A proline set within a helix, with leucines and alanines nearby, marks a largely nonpolar patch on ribosomal protein S27 from Methylobacteriaceae. Beside it, a strand offers backbone groups for hydrogen bonding. An 88-residue minibinder meets this site with two helices. All structures and binding changes here are computed predictions, and none has been measured.

Target: MSGILVVALVCLSSVPAQDCTRDTAQDVMTAPAHSPQECLLLGPSIAAGSGRGTEPGTYVKTVCERRR

Starting binder: GEEEIEEFMRIFIRIVLKMKKKALKTFIKLLKNNKGDELRDIVEEIKKNSKKSKKGKKFIKILEIVLEGDEDKLDELRKLAEEIAKEQ

Co-folded model of the target and the binder:
Amino acid sequence: MSGILVVALVCLSSVPAQDCTRDTAQDVMTAPAHSPQECLLLGPSIAAGSGRGTEPGTYVKTVCERRR
Amino acid sequence: GEEEIEEFMRIFIRIVLKMKKKALKTFIKLLKNNKGDELRDIVEEIKKNSKKSKKGKKFIKILEIVLEGDEDKLDELRKLAEEIAKEQ
């Protein structure tokens, strides 16, 4: 799979956004995206659709990663 | 560009029309919190485009609801999305 990988991270609110990474997140969700427009929407979409990241004391960080 | 905005709108509309109301509530919150600046940029781009299409005006209203984070307007957001989808 080439192109863009959408990553949605669920982190504890005690973790600053810059420290919210794949290694520190409580949960990691990924999906392929075929355009920057899709990536903008897909991160929030997969998190919302899964029901993950809605727990009190957590937040969601979404990132677009370019892959080779 | 105008083509990229059309793609964004099409994807947005498809997502929100497939979501149940509870998921839509979460989606709007996450979108605002994570991509608020990008949404504001899109609104400004649509406004600068002097072609004030019916779809464009409705989509601006949708994005403004998202940026406000007003959960009481989710029914309106969904209705606007349905209208855009029917304007093929």

The binder's first helix lies against the target's Gln37 and Leu41. Its second crosses that proline, Pro44, and reaches the target strand at Val60 and Thr62. Each round mutates the parent sequence, meaning the best binder so far, and is judged against it.

Are Thr26→Trp and Leu31→Lys likely to reinforce the interaction with the target?

Prediction: No, they likely undermine it severely. In the parent sequence, Thr26 rests on the target's Ala48, and Leu31 on its Leu41 and Pro44. The variant cannot be placed reliably, so crowding by tryptophan and burial of lysine's charge are only possible causes.

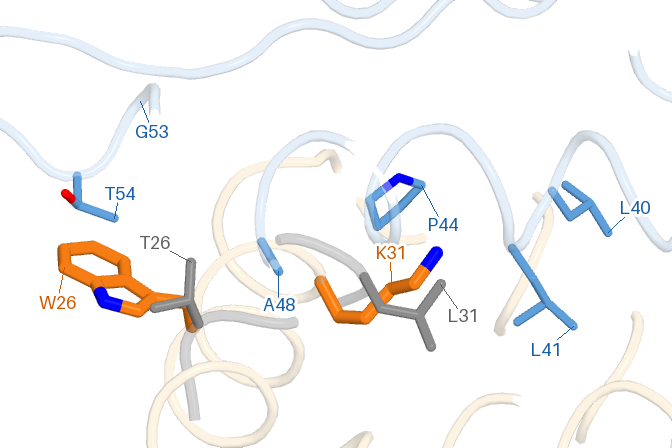
Thr26→Trp and Leu31→Lys are laid onto the parent's pose, old side chains gray and new ones orange, with target Leu41, Pro44 and Ala48 in blue. Here and below, any dashes link polar atoms that lie close in one sampled model; the description keeps to bonds found in a majority of the models.

Where does Glu4→Ile with Phe8→Tyr belong: stronger binder, weaker binder, or no change?

Prediction: Weaker binder. Both positions still touch the target's Gln37, but the ring at position 8 leaves its Leu40. Binder Asn34 also loses its hydrogen bonds to the target strand. Neither mutation can be blamed alone.

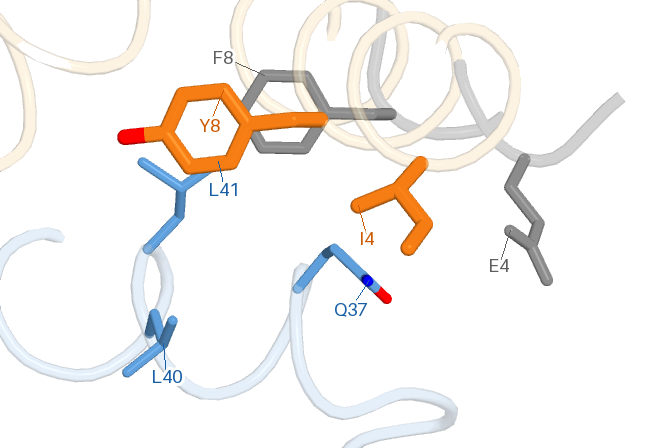
Glu4→Ile and Phe8→Tyr appear with target Gln37, Leu40 and Leu41.

Is Phe12→Met with Leu31→Phe harmful or helpful to the complex?

Prediction: Harmful. Both new side chains keep the old partners, yet binder Phe8, Ile11 and Asn34 lose contact with target Leu40, Gln37 and Val60, respectively. The altered shapes may shift how the helices sit.

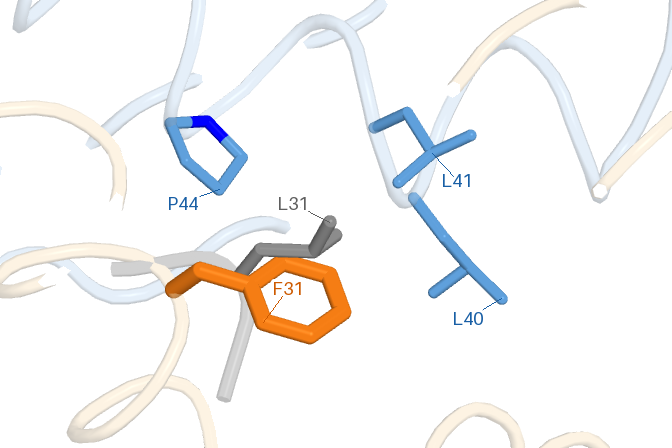
Leu31→Phe is shown beside target Leu40, Leu41 and Pro44.

Would a variant with Phe8→Trp and Glu38→Tyr lose grip on the target?

Prediction: Yes, its grip would loosen. Tyr38 meets the target's Leu40 as the glutamate does, but Trp8 and binder Lys35 lose that leucine, and binder Asn34 no longer bonds to target Thr62. The larger rings bring no new partners.

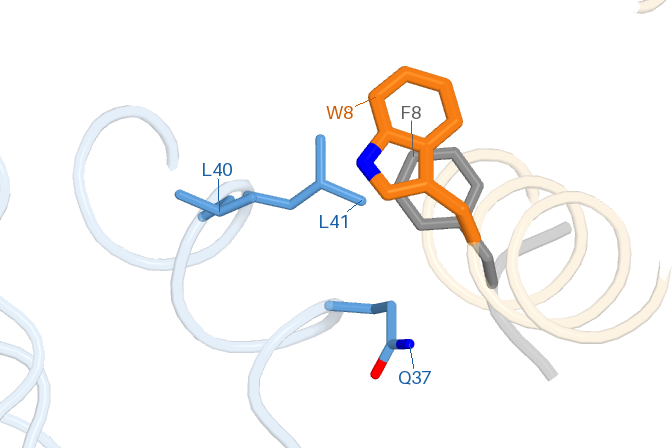
Phe8→Trp is drawn with target Gln37, Leu40 and Leu41.

Is the interaction likely to be reinforced by Thr26→Met and Phe27→Gln?

Prediction: No, it is likely much weakened. No dependable arrangement of the complex emerges. The parent's Phe27 covers the target's Pro44 and Ser45, and a polar amide may replace that ring poorly, though the methionine could also contribute.

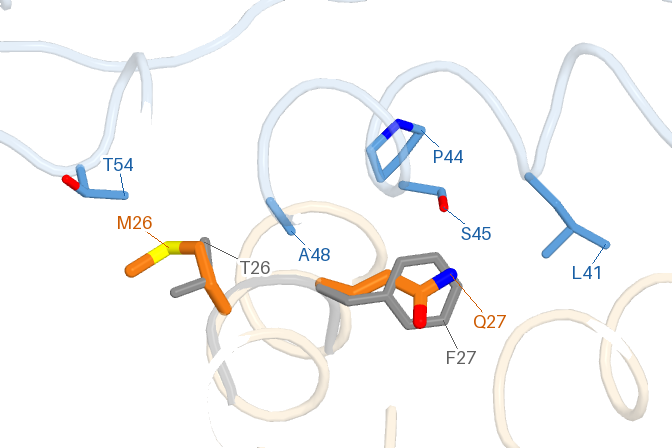
Thr26→Met and Phe27→Gln appear near target Pro44, Ser45 and Ala48.

Does Leu30→Gln give a stronger binder, a weaker binder, or no change?

Prediction: A weaker binder. Glutamine touches the same target residues as leucine: Pro44, Ala47 and Val60. All are nonpolar, so the amide probably gives up water without adequate compensation.

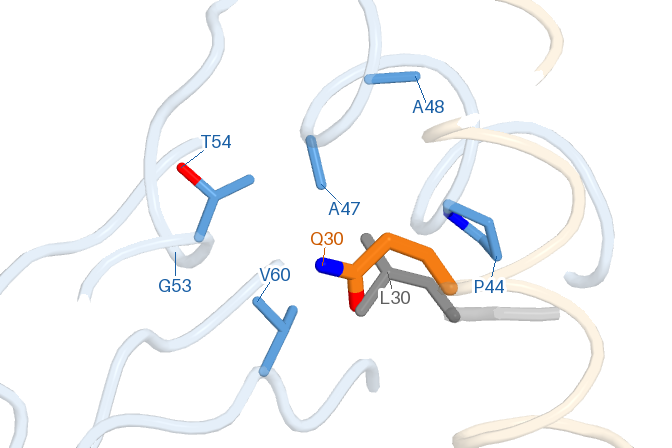
Leu30→Gln is shown among target Pro44, Ala47 and Val60.

Does Ala23→Arg harm or help the complex?

Prediction: Neither; it is roughly neutral. Alanine only grazes the target's Ala48, while arginine lies against both Ala48 and Gly49. The extra reach brings no clear benefit, and the starting binder remains the parent sequence.

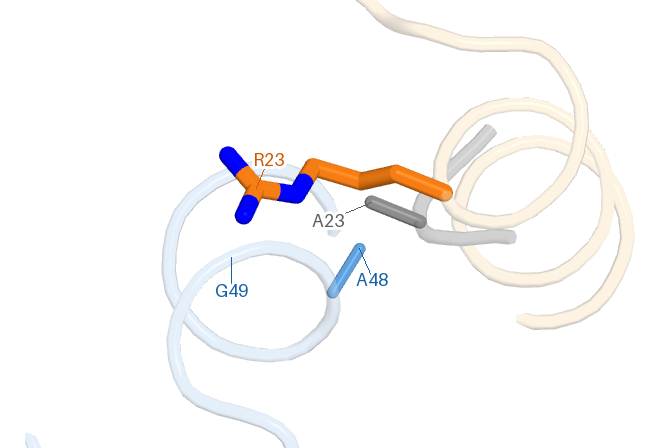
Ala23→Arg is drawn beside target Ala48 and Gly49.

If the Leu31→Ala variant were made, would it lose grip?

Prediction: Yes, its hold would loosen. Leucine sits against the target's Leu41 and Pro44, whereas alanine scarcely reaches the proline. As the only mutation, it suggests that leucine's nonpolar bulk fills useful space.

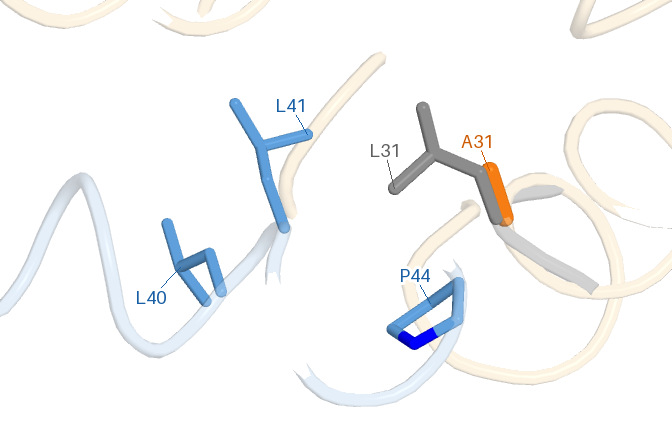
Leu31→Ala appears with target Leu40, Leu41 and Pro44.

Are Phe27→Tyr and Leu30→Ala likely to strengthen the interaction?

Prediction: No, they likely weaken it greatly. In the parent sequence both positions touch the target's Pro44, but the variant has no trustworthy placement. Adding a hydroxyl while shortening a neighbour may spoil the nonpolar cover over the proline.

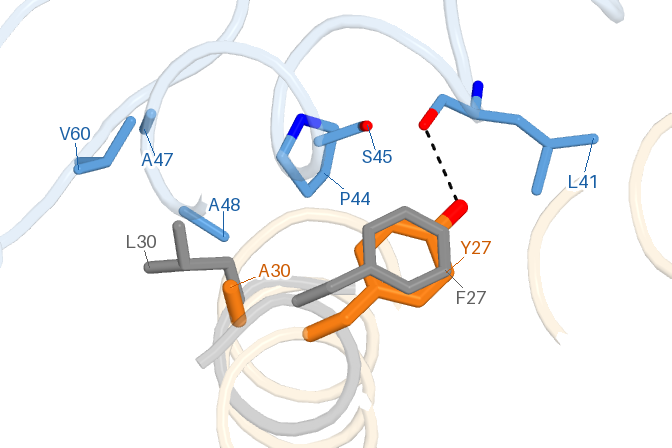
Phe27→Tyr and Leu30→Ala are shown with target Pro44, Ser45, Ala47 and Val60.

Which bin fits Phe12→Leu with Asn34→Asp: stronger binder, weaker binder, or no change?

Prediction: Stronger binder. Leu12 keeps the contact with target Leu41. Where Asn34 bonds to the backbone of target Val60 and Thr62, Asp34 bonds to both the backbone and side chain of Thr62 and rests against target Lys61. Binder Lys35 gains a bond to the Thr62 backbone, while binder Ile15 leaves the interface.

A carboxylate accepts hydrogen bonds well and may suit the nearby positive lysines, although the credit cannot be divided between the mutations. Both are carried into the new parent sequence.

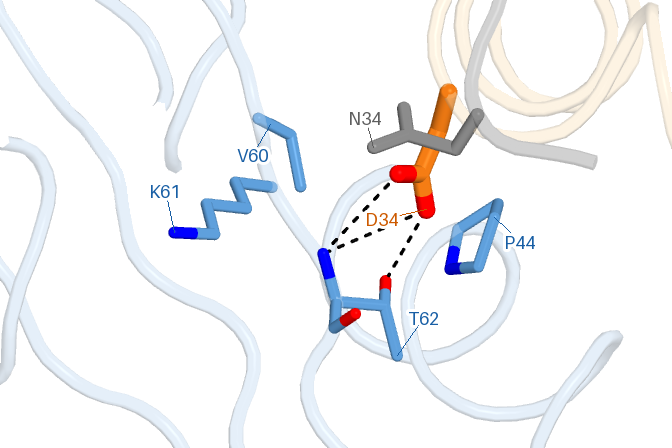
Asn34→Asp is drawn beside target Val60, Lys61 and Thr62.

On this new parent sequence, is Ala23→Arg harmful or helpful?

Prediction: Helpful. Arginine trades alanine's faint touch on target Ala48 for contact with Gly49, and binder Glu38 leaves target Leu40. The contacts do not explain why a previously neutral mutation now helps, but its value appears to depend on the surrounding sequence. Arg23 joins the parent sequence.

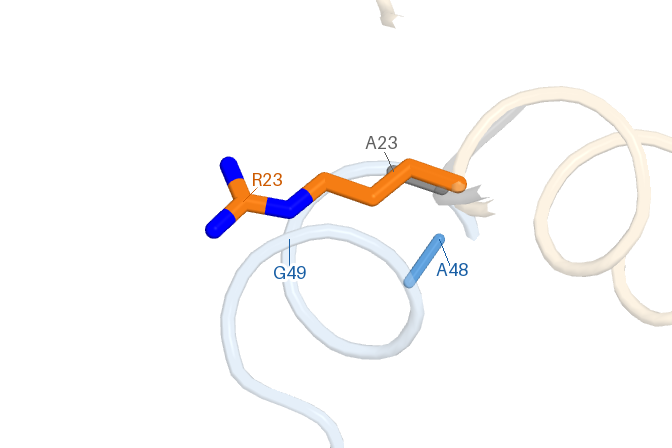
Ala23→Arg appears with target Ala48 and Gly49.

Would Phe8→Tyr with Lys35→Glu cost the binder some grip?

Prediction: Yes, its grip would slacken. Tyr8 keeps phenylalanine's partners, but Glu35 lacks lysine's hydrogen bond to the target's Thr62 backbone, plausibly because a carboxylate cannot donate one. Gains elsewhere, including a salt bridge from binder Arg14 to target Glu38, do not make up the difference.

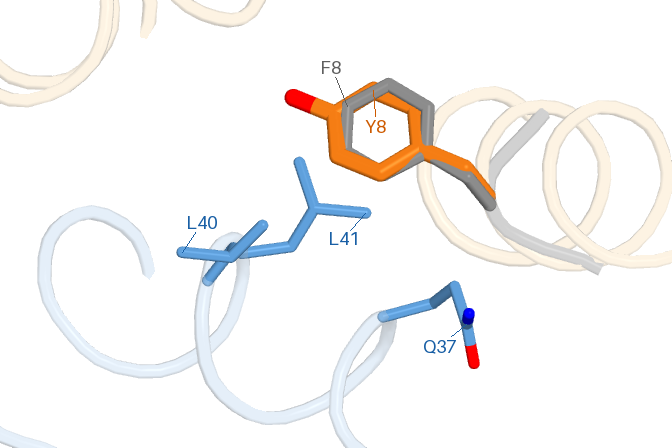
Phe8→Tyr is shown against target Gln37, Leu40 and Leu41.

Is the interaction likely to be reinforced by Leu31→Asp and Asp34→Gln?

Prediction: No, it is likely undermined badly. How this variant sits is uncertain. It puts a charge where leucine meets the target's Leu41 and Pro44, and removes the aspartate that bonds to its Thr62. Either could be costly.

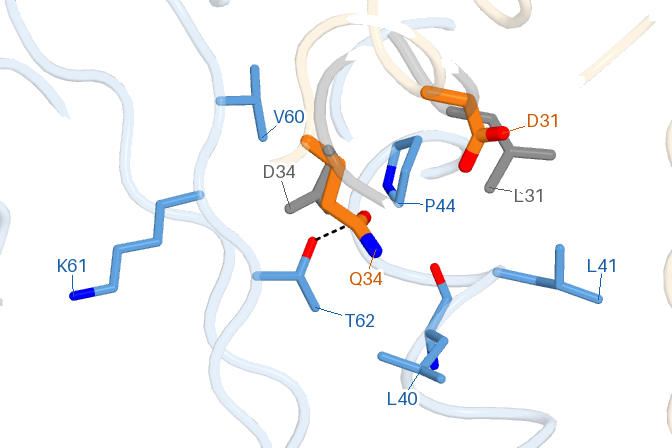
Leu31→Asp and Asp34→Gln appear with target Leu41, Pro44, Lys61 and Thr62.

How should Leu31→Met with Lys35→Tyr be sorted: stronger binder, weaker binder, or no change?

Prediction: A much weaker binder. Met31 retains leucine's partners, while Tyr35 gains target Pro44 but forfeits the bond to Thr62. Binder Phe8, Leu30 and Asp34 also lose target Leu40, Ala47 and Lys61, respectively, suggesting a wider disturbance of the fit.

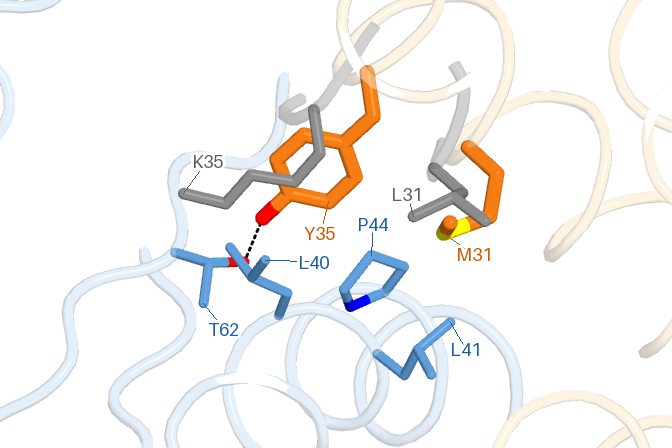
Leu31→Met and Lys35→Tyr are drawn with target Leu40, Leu41, Pro44 and Thr62.

Are Phe27→Tyr and Leu30→Gln together harmful or helpful?

Prediction: Very harmful. Tyr27 adds a hydrogen bond to the target backbone at Leu41, and Gln30 bonds to it at Ala48 and Gly53 while losing Ala47. The new bonds probably fail to repay the cost of burying polar groups on a nonpolar surface.

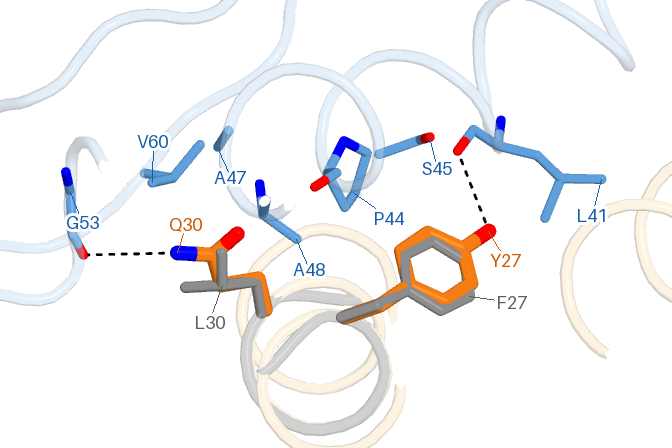
Phe27→Tyr and Leu30→Gln are shown among target Leu41, Pro44, Ala48 and Gly53.

If Phe8→Leu and Asp34→His were made together, would the binder lose grip?

Prediction: Yes, its grip would loosen sharply. Leu8 no longer reaches target Leu40. His34 keeps a bond to the target's Thr62 backbone and touches Val60, but loses the threonine's side chain and Lys61, and binder Lys35 loses its backbone bond. This thinner polar network may account for part of the drop.

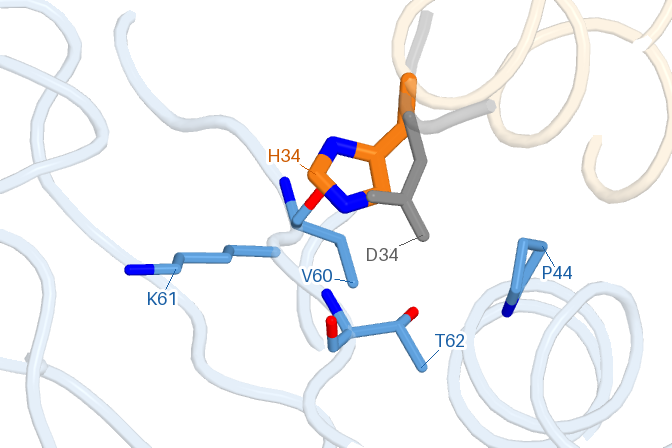
Asp34→His appears beside target Val60, Lys61 and Thr62.

The best design overall carries Phe12→Leu, Ala23→Arg and Asn34→Asp. It is predicted to bind far better than the starting binder, with a confidently modelled interface.

Final binder: GEEEIEEFMRILIRIVLKMKKKRLKTFIKLLKNDKGDELRDIVEEIKKNSKKSKKGKKFIKILEIVLEGDEDKLDELRKLAEEIAKEQ

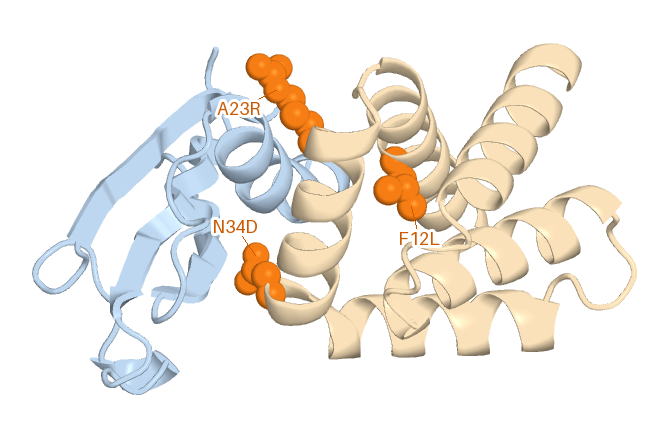
The final complex shows the target in pale blue and the binder in pale orange, with Phe12→Leu, Ala23→Arg and Asn34→Asp as orange spheres.

What does this target want from a binder?

The predictions favor a nonpolar centre, with binder Phe27, Leu30 and Leu31 around the target's Pro44. The evidence is most direct for the leucines, where a polar residue at 30 or a small one at 31 is enough to weaken predicted binding. On the first helix, Phe8, Ile11 and Leu12 cover the target's Leu41. Every variant replacing Phe8 fares worse, though each carries another mutation too.

At the edges, the predictions favor polar side chains: a short acceptor, Asp34, and a donor, Lys35, both bonding to the target's Thr62. The long Arg23 reaches the target's Gly49 and helps once Leu12 and Asp34 are present. The predictions argue against putting charges or polar groups in the centre, even when they form new hydrogen bonds, against swapping in bulkier rings, and against giving up the bonds to Thr62.